# Editing a minibinder against a CGNR zinc finger protein

The surface this binder covers combines helices and loops from both ends of its target, a zinc finger CGNR domain-containing protein from Actinomycetes. The N-terminal helices offer a nonpolar patch bordered by charges, while the C-terminal region presents an arginine-bearing loop and a helix lined with threonines and basic residues. All structures and outcomes here are computed predictions, not measurements.

Target sequence: MHFNPYGGPAAQVAAGLVNMPGATAAELLRMMREVGMSLTRLTEAEAAQARAWGGRIRAVFAEPDADRRIDLVNELLAETACRPFISRHDGLPAHLHYAGEDDTLTRRIRAFTAGGLAHLLCEDAGRIGACAREGCEFVFVDTSRNGRRRFCSTRCATRVHVAEHRARAT

Starting binder, 80 residues with three helices: SDNDYDPDEIYREWEALAEEIKALIARGGSADSPEAQELLDRMIEINAKADGDDPSDEEAIDSAGWARIQFRMLFRHPPD

This is the structural model for those sequences.
Amino acid sequence: MHFNPYGGPAAQVAAGLVNMPGATAAELLRMMREVGMSLTRLTEAEAAQARAWGGRIRAVFAEPDADRRIDLVNELLAETACRPFISRHDGLPAHLHYAGEDDTLTRRIRAFTAGGLAHLLCEDAGRIGACAREGCEFVFVDTSRNGRRRFCSTRCATRVHVAEHRARAT
Amino acid sequence: SDNDYDPDEIYREWEALAEEIKALIARGGSADSPEAQELLDRMIEINAKADGDDPSDEEAIDSAGWARIQFRMLFRHPPD
């Protein structure tokens, strides 16, 4: 696995866990694989642990204060007990790994997501957040070029934008 | 970037897409069906326009992972 500066697979998995609290093991596995994690199976026990971890991660996305956001991620990192290392597996360019192949899948998921959030906060802490639409409980990672996302989805963004446009016209 | 893009047009494009997703779900389709891939591609394009990105830009492709997550969540929480 490797990062880009604005939230590669690790940060996207973190947001996905937060946003999918009722997901089945199959749904979580598919999400993780689609964003590039190399796992082939996920038990229901591991899925339950991942969902609970998503509940823990939510506080990071919901926290508006950058220093408290960092403190929360440092608490998550300490809990994972990860040992980061540089990997050159399969001829890929050197990249950072947060957990080894000998770790349980649950520890690997926790290390991967906490490490991804830590990397993202170091690059641009403004690229994560809670959706700005009133009544929406989803969180987001902003991977766009301009870094100005305020909403979890185009659905929420367009609904707020249209309502604001109509209010100005009256 | 498409700075001249009409927000009302983005909303209409999203609503049209949402109706097609609901129709696919109603006939028993899944996020993995061949029809779903075309809908996902349209969602990626709409998301890029909403973010001010060029949908043909390779950087817009880098954000596709998030769109895939959102797309699957629509099959859990269909559009109204």

Each trial edits the baseline, meaning the best design so far, and is compared with it.

## Trial 1: G52D and D80W

Binder loop residues Gly52 and Asp80 only graze target Asn146 and Arg155, respectively. The variant is predicted to bind far less tightly than the baseline and is dropped. It cannot be placed reliably on the target, so contacts offer no explanation, and neither edit can be singled out.

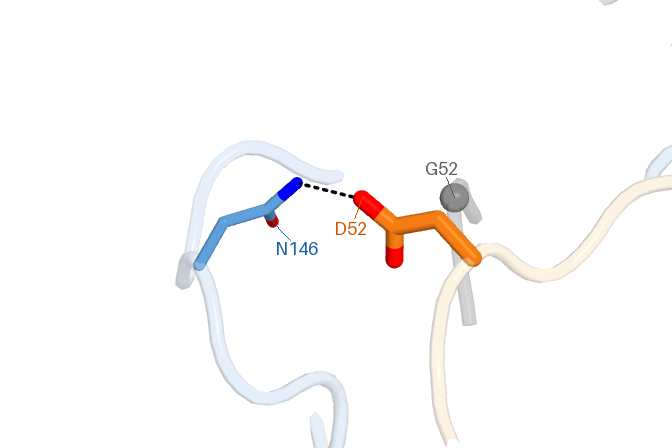
G52D near target Asn146, with the old side chain in gray, the new one in orange and target residues in blue. Only one of the repeated predictions is pictured each time, with dashes for its possible hydrogen bonds; the text counts only contacts that most of the models share.

## Trial 2: N47E

Asn47, in binder helix 2, hydrogen-bonds to target Thr154. The computed outcome is positive for binding, and N47E enters the baseline. Glu47 keeps that bond, adds one to the threonine's backbone and packs against it. A longer side chain with a strong hydrogen-bond acceptor probably engages this site more fully.

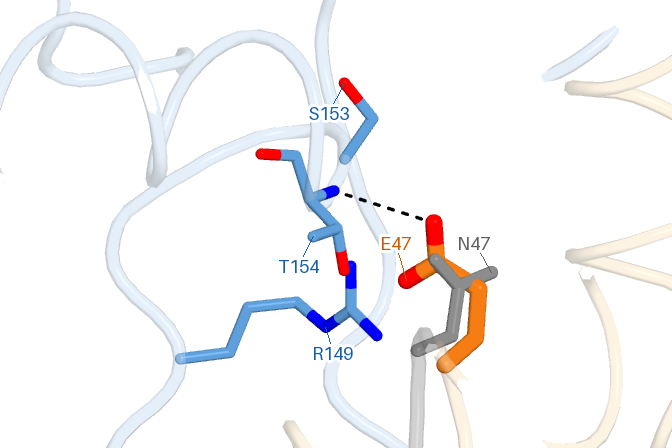
N47E beside target Arg149, Ser153 and Thr154.

## Trial 3: D51N and I69L

Binder Asp51, in helix 2, rests on target Ser144, makes a backbone hydrogen bond with Asn146 and forms a salt bridge with Arg149. Binder Ile69, in helix 3, lies against target Met31 and Val35. The variant is a worse predicted binder, so the baseline stands. Asn51 reduces the salt bridge to a hydrogen bond, and Leu69 moves to target Gly16. Either lost charge pairing or altered packing could be responsible.

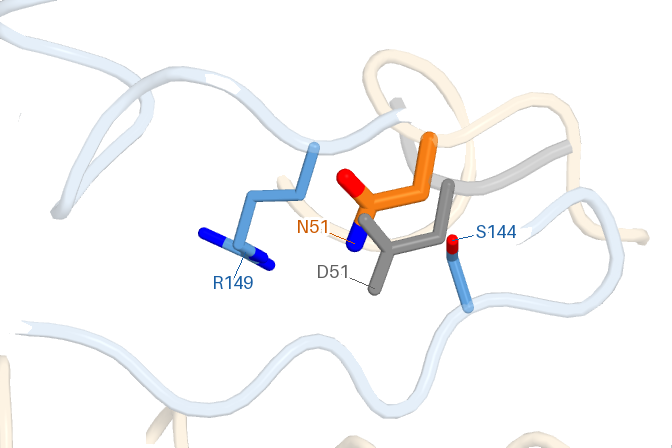
D51N with target Ser144 and Arg149.

## Trial 4: D51L

Binder Asp51, the partner of target Arg149, now changes alone. The edit weakens the modelled interaction and is discarded. Leu51 touches target Ser144 and Arg149, but the salt bridge and backbone hydrogen bond are gone. Nonpolar contact apparently cannot replace them.

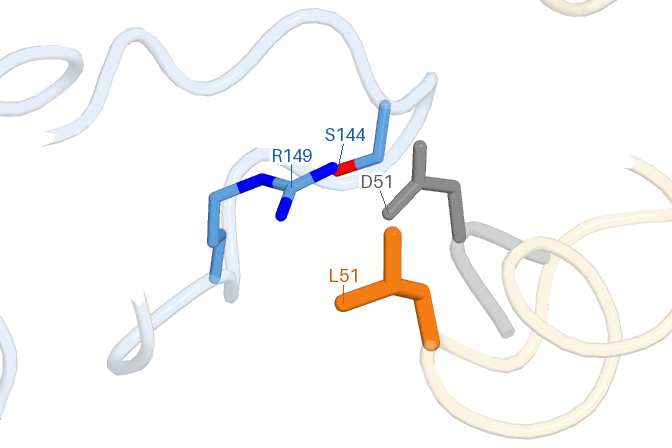
D51L with target Ser144 and Arg149.

## Trial 5: D51E and R68Y

Binder Asp51 pairs with target Arg149, while binder Arg68, in helix 3, leans on target Glu34. This variant is expected to bind far less tightly, and neither edit is kept. Glu51 retains the salt bridge but leaves target Ser144, Tyr68 spreads over target Arg30, Met31 and Glu34, and the binder shifts position. The longer acid, the bulky ring or both may disturb the fit.

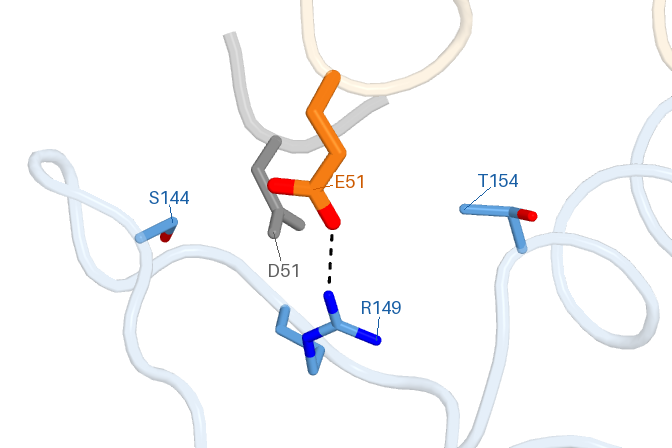
D51E among target Ser144, Arg149 and Thr154.

## Trial 6: D51Q

Glutamine replaces binder Asp51 at its contacts with target Ser144, Asn146 and Arg149. The computed effect on binding is negative, so aspartate stays. Gln51 merely lies against Arg149. Together with the earlier replacements, this suggests that the site prefers both a negative charge and a short reach.

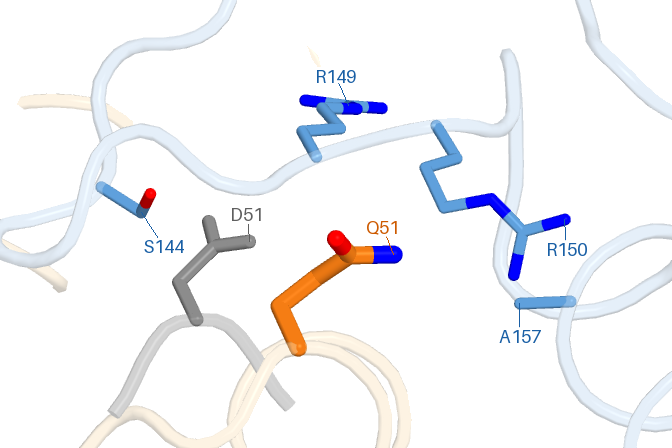
D51Q with target Ser144, Arg149, Arg150 and Ala157.

## Trial 7: S63K

Ser63, in binder helix 3, has no consistent contact with the target. The variant is predicted to be about as good a binder as the baseline and is not adopted. Lys63 only brushes target Gln12, Thr143 and Ser144, probably too lightly to matter.

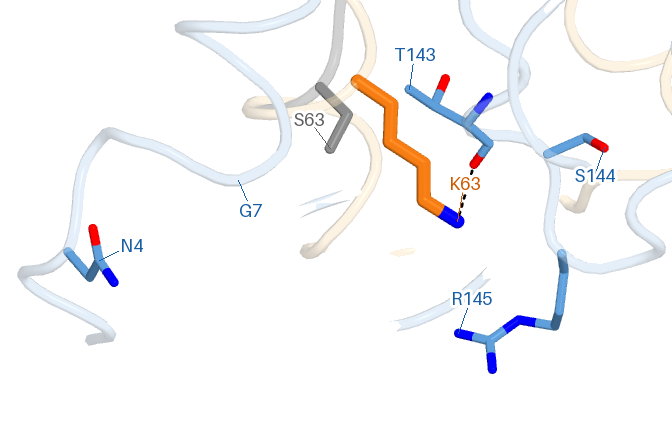
S63K near target Asn4, Gly7, Thr143, Ser144 and Arg145.

## Trial 8: D32Q

Binder loop residue Asp32 forms a salt bridge with target Arg30. The edit leaves the modelled interaction about as strong as before, and the baseline is unchanged. Gln32 still touches Arg30 without pairing charges, which suggests that this bridge contributes little.

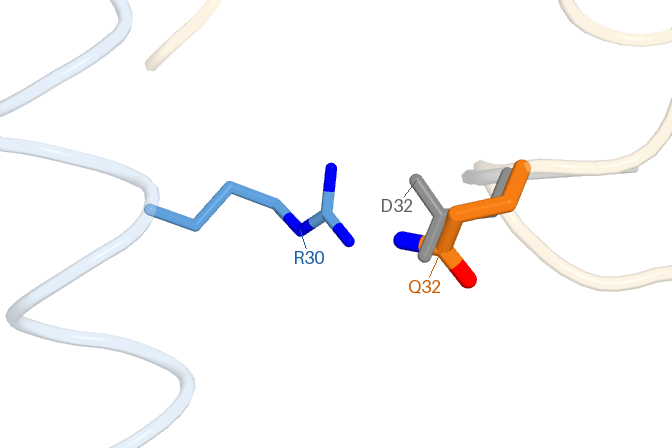
D32Q beside target Arg30.

## Trial 9: L74Y

Leu74, in binder helix 3, sits against target Arg155. The variant is predicted to bind more tightly and becomes the baseline. Tyr74 only skims target Phe138 and Ser153, so its own contacts do not explain the gain. The effect may be indirect, since helix 1 exchanges several contacts, with binder Ile10 now reaching target Thr158 and binder Tyr11 reaching target Arg159.

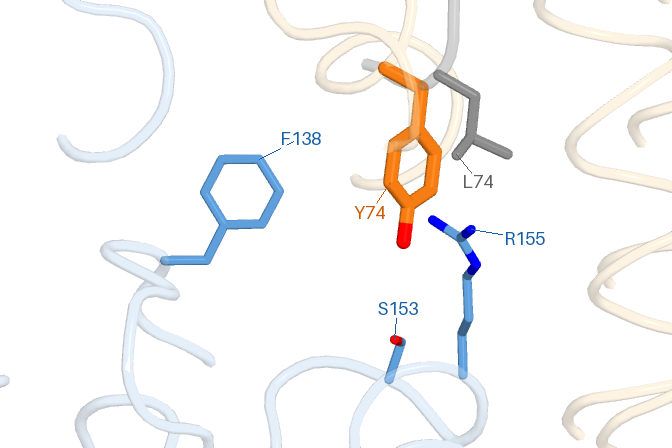
L74Y with target Phe138, Ser153 and Arg155.

## Trial 10: E15L and D53Y

Glu15, in binder helix 1, forms salt bridges with target Arg155 and Arg159, while binder loop residue Asp53 scarcely reaches target Arg145. The computed outcome favors binding, and both edits carry forward.

Leu15 gives up the bridges and settles on target Thr158. Tyr53 lies along target Ser144 and Arg145, hydrogen-bonding to Asn4 and to the backbone of Thr143 and Arg145. Leucine plausibly suits the threonine's methyl group, and tyrosine offers the loop both a broad ring and a hydroxyl. Their separate contributions are unknown.

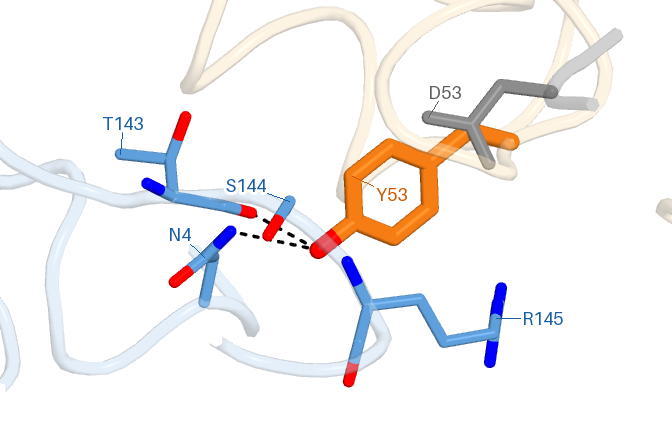
D53Y with target Asn4, Thr143, Ser144 and Arg145.

## Trial 11: G52Q

Binder Gly52 now makes a backbone hydrogen bond to target Arg145. The variant is a poorer predicted binder, so glycine remains. Gln52 contacts Arg145 without that bond, and neighboring binder Tyr53 loses its bonds to target Asn4 and Thr143. Glycine may allow a loop shape that other residues resist, which would also fit the trial containing G52D.

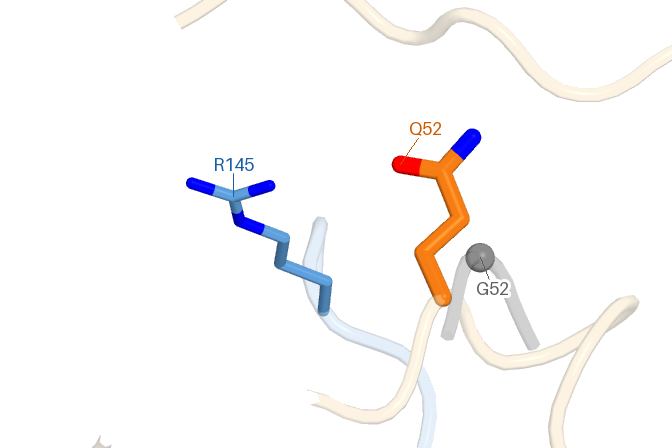
G52Q beside target Arg145.

## Trial 12: I46A

Ile46, in binder helix 2, presses against target Thr154. The edit makes the predicted interaction weaker and is set aside. Ala46 hardly reaches the threonine, so the likely cost is lost nonpolar packing beside binder Glu47's hydrogen bonds.

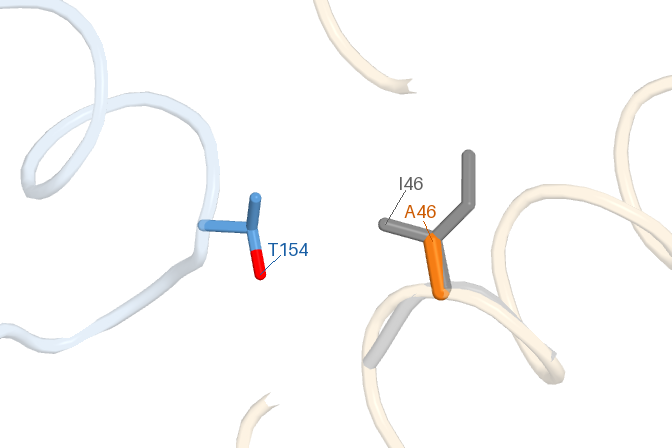
I46A beside target Thr154.

## Trial 13: A50G and R76Q

Ala50, in binder helix 2, lightly touches target Thr154, and Arg76, in binder helix 3, forms a salt bridge with target Glu27. The variant is expected to bind less tightly and is dropped. Gly50 has no lasting target contact, while Gln76 holds Glu27 through a hydrogen bond. Glycine may loosen the helix, or the missing charge may matter, but this trial cannot distinguish them.

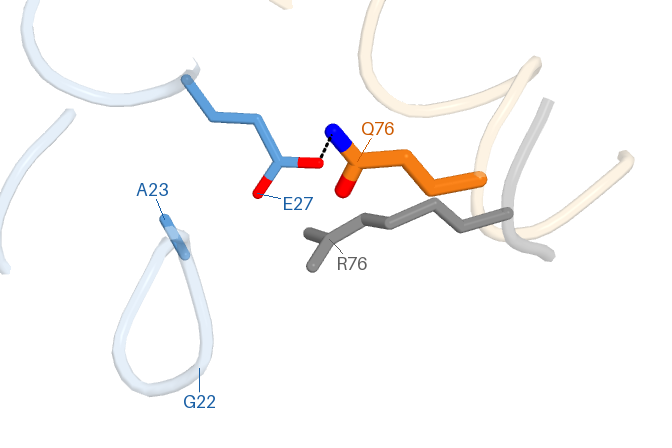
R76Q with target Gly22, Ala23 and Glu27.

## Trial 14: A50I and D51E

Binder Ala50 grazes target Thr154. Binder Asp51 touches target Ser144, pairs with Arg149 and now bonds backbone to backbone with Arg145. The computed result is negative for binding, and the baseline holds.

Ile50 reaches target Ala157. Glu51 touches Arg149 without a salt bridge and approaches the like charge of target Asp142, while binder Glu47 loses part of its hold on Thr154. Repulsion or crowding could explain the loss, though neither edit is tested alone.

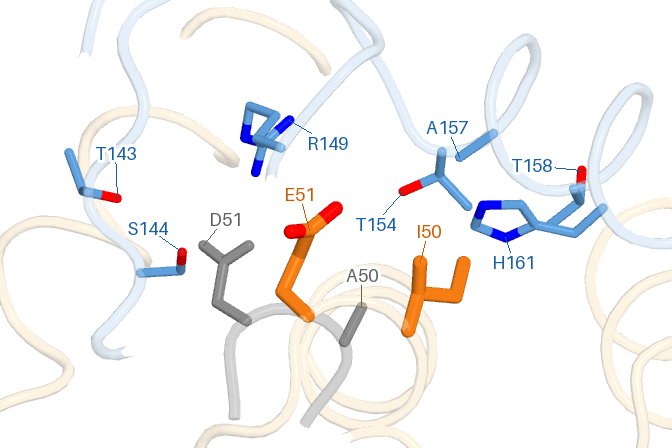
D51E and A50I amid target Thr143, Ser144, Arg149, Thr154 and Ala157.

## Trial 15: P79D

Pro79, in the binder's tail, makes glancing contact with target Arg155. The variant is modelled as roughly the baseline's equal and is not kept. Asp79 only brushes target Arg155 and Arg159. Binder His77 and Pro78 gain backbone hydrogen bonds to Arg155, but binder Asp80 loses its salt bridge with Arg159, so the changes may cancel.

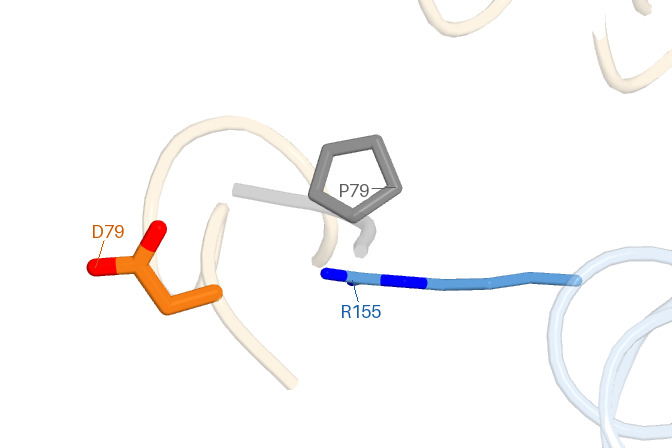
P79D near target Arg155, with the old binder laid onto the new pose.

## Trial 16: G65W and R76K

In binder helix 3, Gly65 just reaches target Val35, and Arg76 pairs with target Glu27. Together the edits strengthen the predicted interaction, and both join the baseline. Trp65 lies on target Gly8 and Pro9, while Lys76 preserves the packing and salt bridge with Glu27. A flat ring covering glycine and proline is a plausible source of the gain, although a contribution from lysine cannot be excluded.

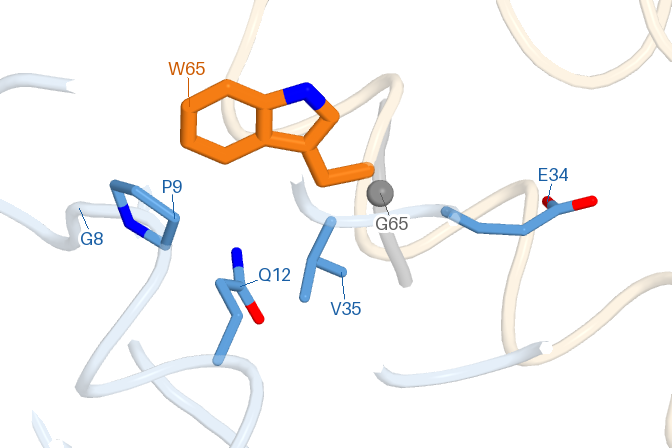
G65W with target Gly8, Pro9, Gln12, Glu34 and Val35.

## Trial 17: E47S and R72D

Binder Glu47 hydrogen-bonds to target Thr154. Binder Arg72, in helix 3, forms a salt bridge with target Glu34 while lying against the similarly charged Arg30. The variant is predicted to bind far less tightly and is discarded.

Ser47 makes only faint contact with Thr154, and binder Ile46 loses its packing there too. Asp72 pairs with target Arg30 instead of Glu34. A loosened grip on Thr154 would fit the N47E and I46A results, but the charge reversal may share the blame.

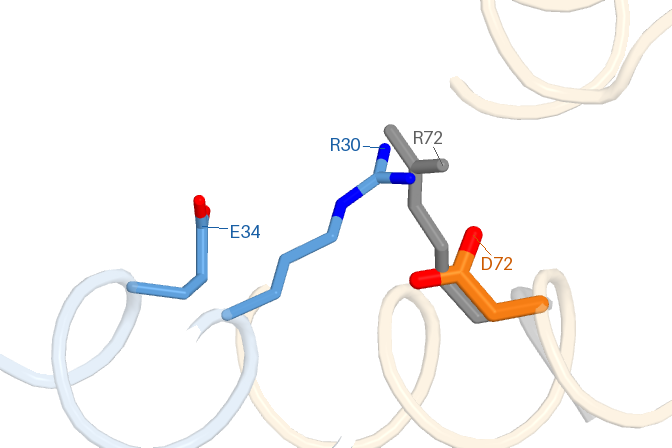
R72D with target Arg30 and Glu34.

## The best design

The overall best comes from trial 16 and carries E15L, N47E, D53Y, G65W, L74Y and R76K. It is predicted to bind far better than the starting design, and its interface is modelled with confidence.

Final sequence: SDNDYDPDEIYREWLALAEEIKALIARGGSADSPEAQELLDRMIEIEAKADGYDPSDEEAIDSAWWARIQFRMYFKHPPD

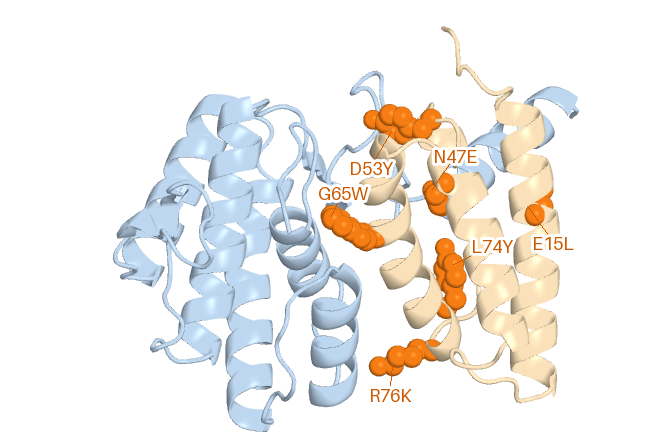
The whole final complex, with the target in pale blue, the binder in pale orange and side chains that differ from the start as orange spheres.

## What this target wants from a binder

The predictions favor a close fit around target Thr154, with glutamate at binder position 47 for hydrogen bonding and a substantial nonpolar side chain such as isoleucine at 46. Against the target loop from Thr143 to Arg149, they favor a short acid at binder position 51 and glycine at 52.

Binder Leu15 and Tyr53 are favored as a pair, covering target Thr158 and that same loop. So are binder Trp65 and Lys76, which place a ring over target Gly8 and Pro9 and keep a positive charge by Glu27. Tyrosine is preferred to leucine at binder position 74 for less clear reasons, though it rests on target Arg155 in the final model. Binder Tyr11, Trp14, Trp66, Ile69 and Met73 supply further aromatic and nonpolar packing, but none is tested alone.

The predictions argue against neutralizing or lengthening binder Asp51, adding a side chain at 52, or trimming the residues around target Thr154. Salt bridges appear unequal in value, as the one at binder position 32 seems dispensable, and new charges that only brush the target, as at 63 and 79, bring no clear predicted gain.